# An antibody Fv against a Planctomycetota acylphosphatase

One phenylalanine, set in a loop, is the only aromatic residue in this site on an acylphosphatase from Planctomycetota. Around it lie two helical stretches rich in glycine, alanine, glutamate and arginine, and a short piece of strand.

Target sequence: MQTCKHVHYRGRVQGVGFRMTTKRIAEGFAVTGYVRNLPDGGVEVVASGESGEVAAFLAAVSERMGSLIREQTMADVACDSFSSFEIRI

Starting Fv: VH: EVQLQQSGAELVKPGASVKLSCKASGYNFLVHFMHWVKQRPGRGLEWIGRIFPAEDYTKYNLKFKSKATLTVDKPSSTAYMQLSSLTSEDSAVYYCARENFLLPPLLAYWGQGTTLTVSS VL: QAVVTQESALTTSPGETVTLTCRSSTGAVTTSDHANWVQEKPRHLFTGLIGGTSNRAPGVPARFSGSLIGNKAALTITGAQTEDEAIYFCALFSNATYVFGGGTKLTVL

All structures and outcomes here were computed, and none was confirmed by experiment. Residues are numbered sequentially along each chain, without an antibody numbering scheme. Each design was compared with its parent, the best design up to that point.

## CDR-H2 and the acidic patch

The first design combined heavy Y57->N with heavy P104->S and was predicted to be very harmful. In the parent, Y57 hydrogen-bonded to target E50 and E53 and lay against target G52, while P104 rested on target G28. The variant could not be placed reliably, so its contacts were unknown. Glycine leaves room for a ring to approach the backbone, and small polar side chains may have filled that room poorly.

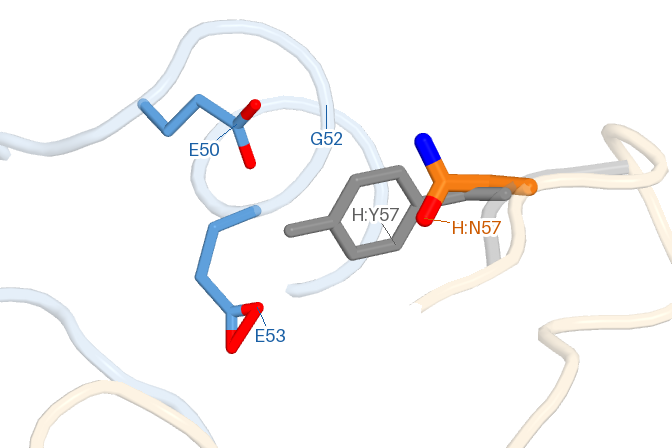
Heavy Y57->N overlaid on the parent's pose near target E50, G52 and E53, with the old side chain gray, the new one orange and the target blue. The close-ups each come from a single predicted structure, whose polar contacts are dashed; only those that persist from model to model count as bonds in the text.

Heavy E55->D with heavy Y57->R was also predicted to do great harm. E55 had touched target A55, and Y57 had covered the neighboring glutamates, but again no trustworthy pose emerged. Arginine might seem a natural partner for those acids, yet charge did not rescue this pair.

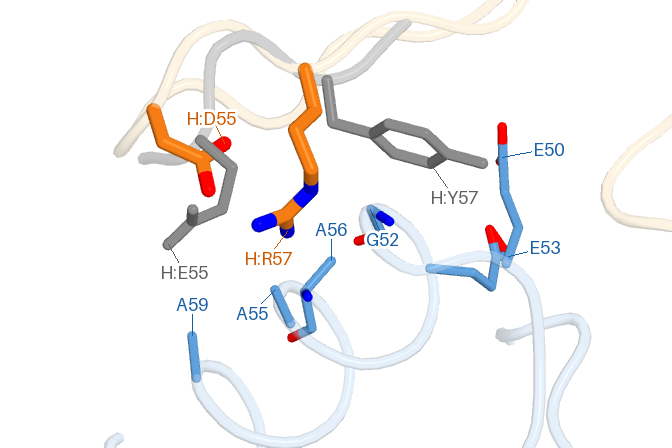
Heavy E55->D and Y57->R overlaid on the parent's pose beside target E50, G52, E53 and A55.

## CDR-H3 and the target's arginines

Heavy F101->Q with heavy L103->N was predicted to be very helpful, and this design became the parent. F101 had lain against target R64, whereas Q101 settled on target I25. L103 had only grazed target R24, and N103 found no stable partner. Heavy E55 also reached target A56. Polar amides may suit this charged edge better than hydrophobic groups, though the contacts did little to explain so large a gain.

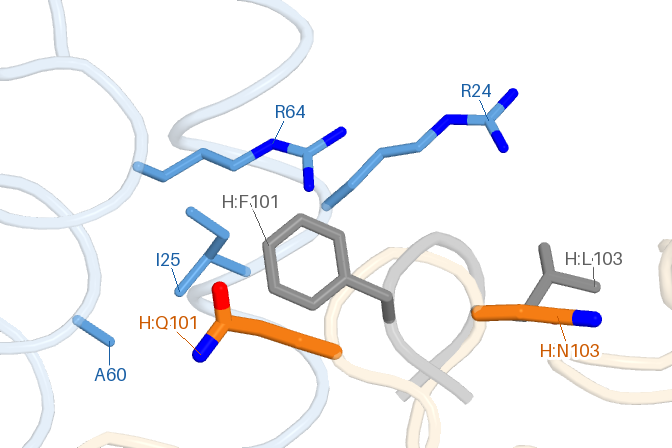
Heavy F101->Q and L103->N among target R24, I25 and R64.

The replacements heavy L30->T, L102->R and P105->E were predicted to be harmless, with no real gain, and were not kept. Position 30 stayed off the target. L102 had rested on target R64, and R102 now put a positive charge near it while making a backbone hydrogen bond with target R24. E105 formed a salt bridge with R24, where proline had made no contact. Heavy N103 also bonded to R24 and heavy Q101 to R64, but CDR-H2 lost contacts with target F29, E50 and A56. Gains and losses may have cancelled.

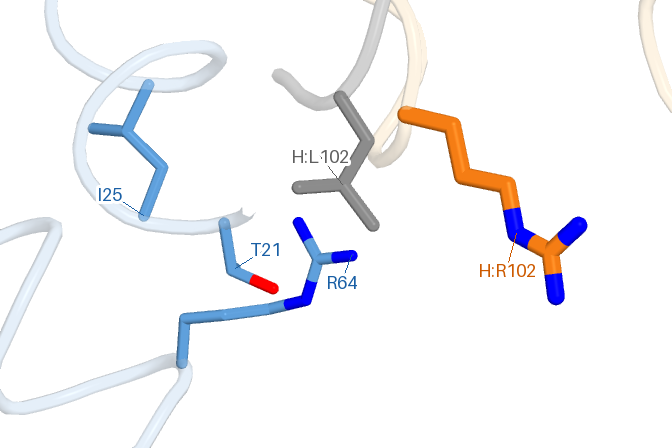
Heavy L102->R near target T21, I25 and R64.

For heavy E99->N with heavy L102->R, the prediction was harmful, and the parent stayed. N99 gave up a faint contact with target G28, and R102 merely brushed target R24 and R64, losing the leucine's packing on R64. Contacts with target I25, E27 and E50 also disappeared, with nothing evident to compensate.

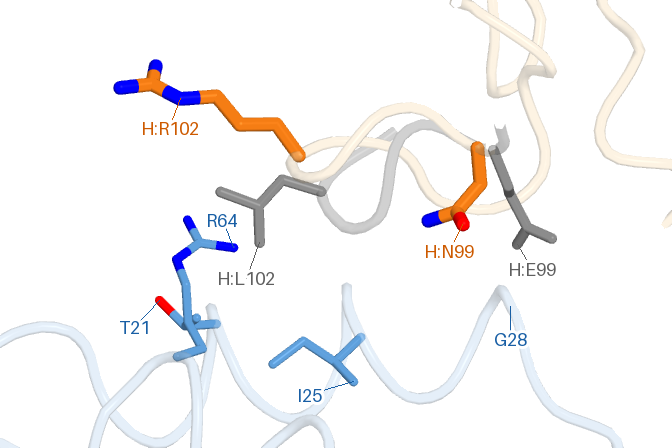
Heavy E99->N and L102->R with target I25, G28 and R64.

Heavy E99->N, L102->R and P105->E together were predicted to be helpful, and all three were carried forward. N99 again made no stable contact, and R102 sat near the like charge of target R64, but E105 formed its salt bridge with target R24. In CDR-H1, heavy H32 took over target E63 from heavy N28 and V31, and V31 moved onto target A59.

Only P105->E separated this design from the previous one, so it accounted for the difference, probably through the salt bridge. Its value seemed to depend on context, since the earlier combination containing it had merely matched the parent.

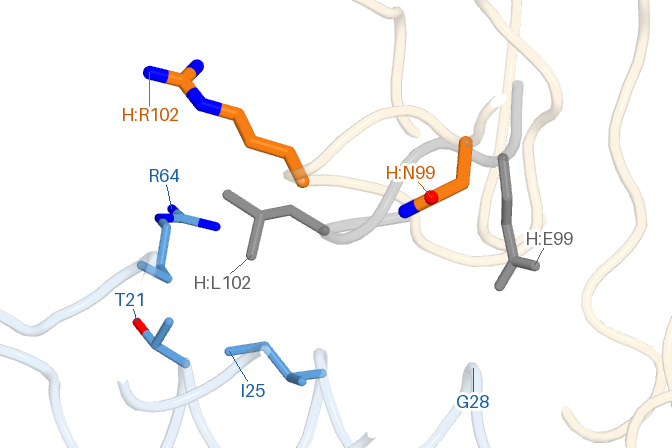
Heavy E99->N and L102->R beside target T21, I25, G28 and R64.

## The flanks of the interface

Heavy K59->H with light G52->Y was predicted to be harmful and was dropped. Lysine and histidine alike only skimmed target E53, although histidine would carry less positive charge near that acid. Light G52 had scarcely met target R24, while the tyrosine lay against R24 and E27. Added contact therefore did not guarantee a better design. Crowding or weaker charge attraction could have contributed.

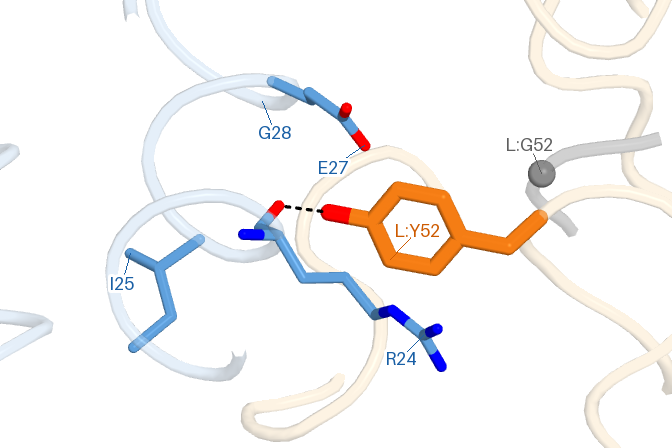
Light G52->Y next to target R24, I25, E27 and G28.

The next design, heavy Q101->E with heavy R102->L, came out as harmless in the prediction but no better, so the parent remained. Q101 had been resting on target R64, and E101 hardly reached it. L102 removed the nearby like charge but made only glancing contact with target R24 and R64. Better charge matching may have been offset by looser packing.

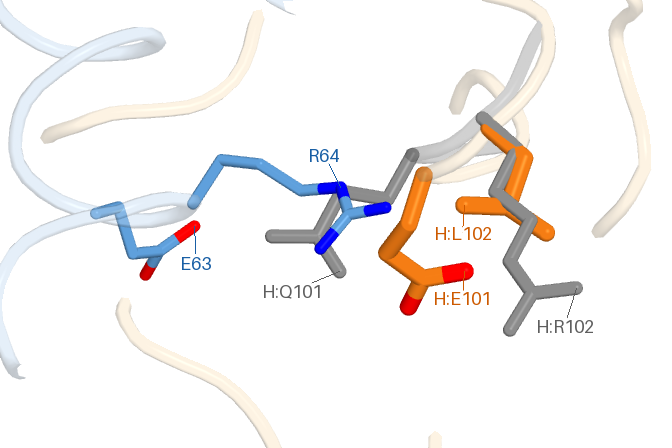
Heavy Q101->E and R102->L near target E63 and R64.

## The aromatic center

Great harm was predicted for heavy F33->L, heavy E105->I and light F93->L, which were discarded. F33 had spanned target F29 and A56, but leucine held only F29. I105 leaned on target E27 in place of the salt bridge with target R24. Light L93 lost the phenylalanine's contact with target G28. The hydrogen bonds from heavy H32 to target E63 and heavy N103 to R24 vanished too. The smaller side chains probably left gaps, but their cost could not be separated from that of the lost charge.

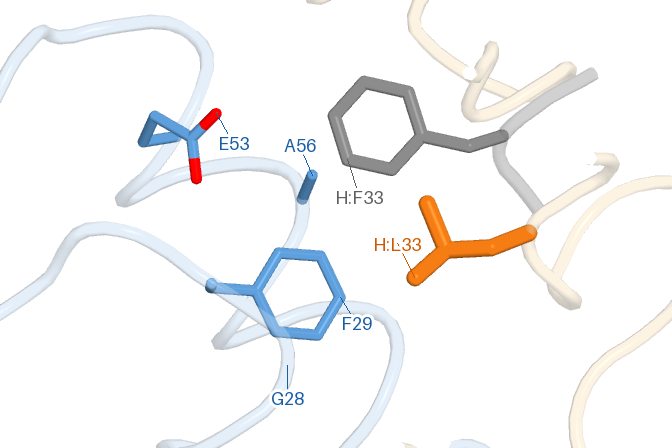
Heavy F33->L facing target G28, F29, E53 and A56.

Heavy Y57->L with light H34->K was predicted to be very harmful and went no further. Leucine still covered target G52 and E53 but could not make the tyrosine's hydrogen bonds to target E50 and E53. K34 lay on target E27 as histidine had, without forming a salt bridge. Heavy H32 also yielded target E63 to heavy N28 and V31. Every design that replaced Y57 fared much worse, suggesting a need for both ring and hydroxyl, though each carried a second replacement.

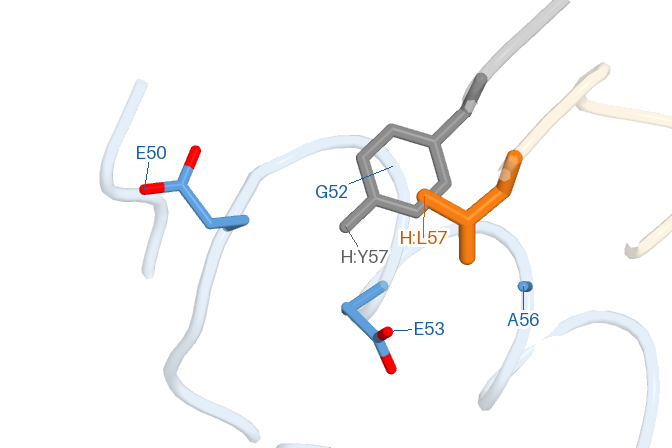
Heavy Y57->L over target E50, G52, E53 and A56.

Pairing heavy F52->W with heavy R102->D proved harmful in the prediction, leaving the parent in place. F52 had lain along target A55, A56 and A59, whereas tryptophan shifted to target F29, A56 and A60. D102 turned the like-charge encounter with target R64 into a salt bridge, but heavy H32 lost target E63. The larger ring may have altered the seating enough to outweigh the new ion pair.

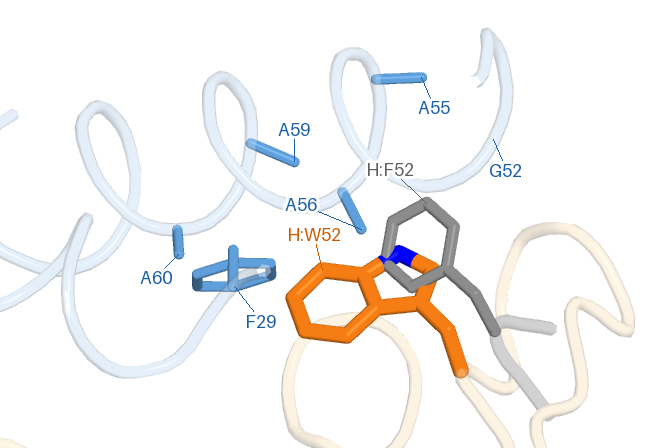
Heavy F52->W among target F29, A55, A56, A59 and A60.

Heavy F52->Y with heavy R102->K was predicted to be strongly harmful and was rejected. Tyrosine kept only target A56 from the alanine patch. K102, no longer close to target R64, made a backbone hydrogen bond with target R24. Heavy H32 again left target E63, and heavy P104 left target I25. Taken with the tryptophan design, this suggested that the alanines suit a plain phenyl ring, although position 102 changed both times.

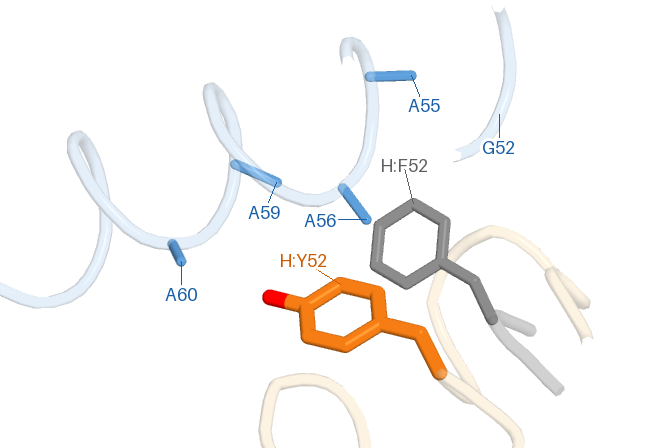
Heavy F52->Y beside target A55, A56 and A59.

## Around target E63 and R64

The prediction for heavy Q101->G with light A96->G was very harmful, and neither was retained. Q101 had rested on target R64 and light A96 on target A30, and neither glycine kept hold. Heavy F52 also slipped off target A55. Besides removing contact, glycine makes loops more flexible, which may have added to the cost.

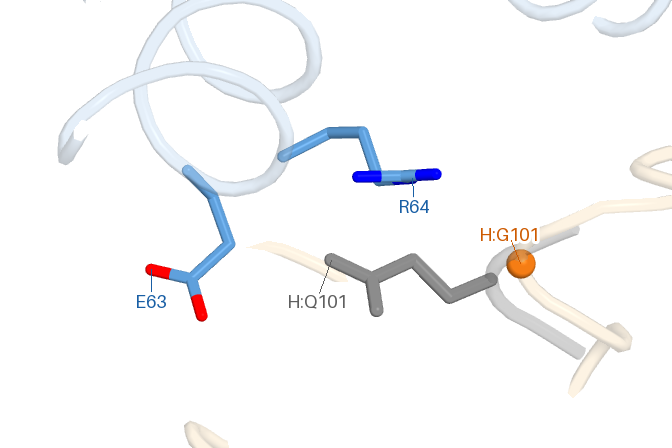
Heavy Q101->G near target E63 and R64.

Heavy N28->Y with heavy E55->S was likewise predicted to do great harm, so the parent stood. Tyrosine barely reached target E63, just as asparagine had. Serine lost the glutamate's contact with target A55. Heavy F52 also left A55, and heavy V31 moved from target A59 to E63. Weaker coverage of the alanine patch was a plausible cause.

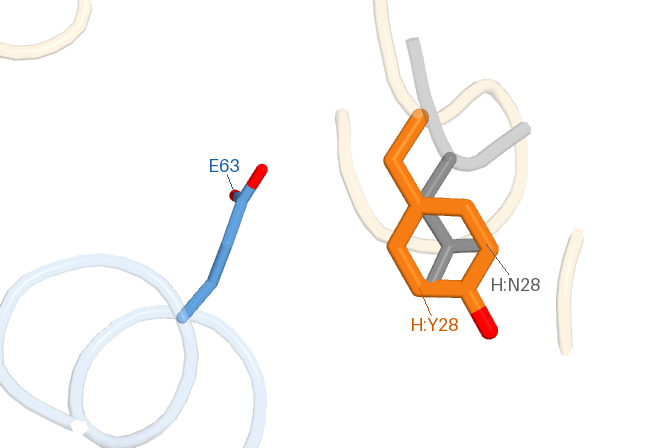
Heavy N28->Y near target E63.

Heavy V31->I with light A57->L was predicted to be helpful, and both were adopted. V31 had touched target A59, while the longer isoleucine reached both A59 and E63. Heavy Q101 gained a hydrogen bond to target E63, although heavy Y57 lost its bond to target E50. Light position 57 was away from the target before and after, making I31 the likelier contributor, but it was not tested alone.

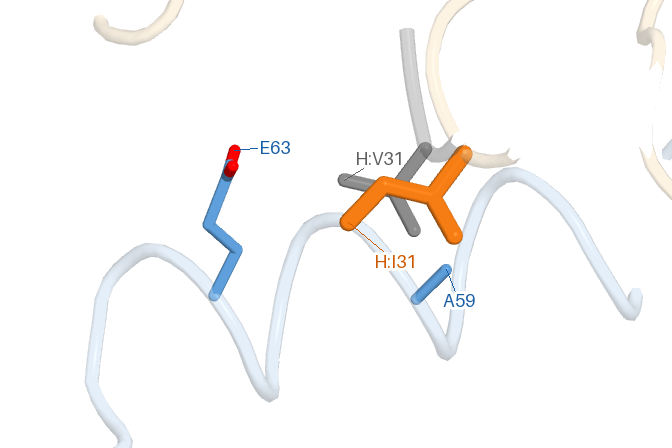
Heavy V31->I against target A59 and E63.

## The whole interface

This last design was the best overall, predicted to be far better than the start and modelled with a confident interface. It carried heavy V31->I, E99->N, F101->Q, L102->R, L103->N and P105->E, plus light A57->L.

Final Fv: VH: EVQLQQSGAELVKPGASVKLSCKASGYNFLIHFMHWVKQRPGRGLEWIGRIFPAEDYTKYNLKFKSKATLTVDKPSSTAYMQLSSLTSEDSAVYYCARNNQRNPELLAYWGQGTTLTVSS VL: QAVVTQESALTTSPGETVTLTCRSSTGAVTTSDHANWVQEKPRHLFTGLIGGTSNRLPGVPARFSGSLIGNKAALTITGAQTEDEAIYFCALFSNATYVFGGGTKLTVL

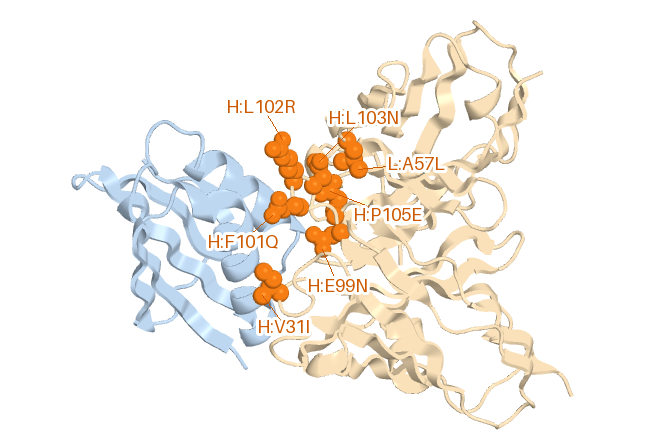
The final complex, with the target pale blue, the binder pale orange and the side chains that differ from the start as orange spheres.

The predictions favored rings over the target's small residues: heavy F33 on target F29 and A56, heavy F52 on target A55 and A56, and heavy P104 and light F93 on target G28. Heavy E55 and light A96 extended this coverage to target A55 and A30, and the longer aliphatic heavy I31 bridged target A59 and E63.

At the charged rim, they favored well-placed polar partners. Target E53 paired with heavy R50 and the hydroxyl of heavy Y57, target R24 with acidic heavy E105 and the amide of heavy N103, target E63 with heavy H32 and Q101, and target E27 with light H34. Matching the charge of target R64 brought no evident gain in the combinations tried.

The predictions disfavored designs that replaced heavy Y57, enlarged heavy F52, shrank the central phenylalanines, cut contacting residues down to glycine or serine, or added bulk at light G52. Those replacements all came with others, so each warning applies most firmly to the combination tested.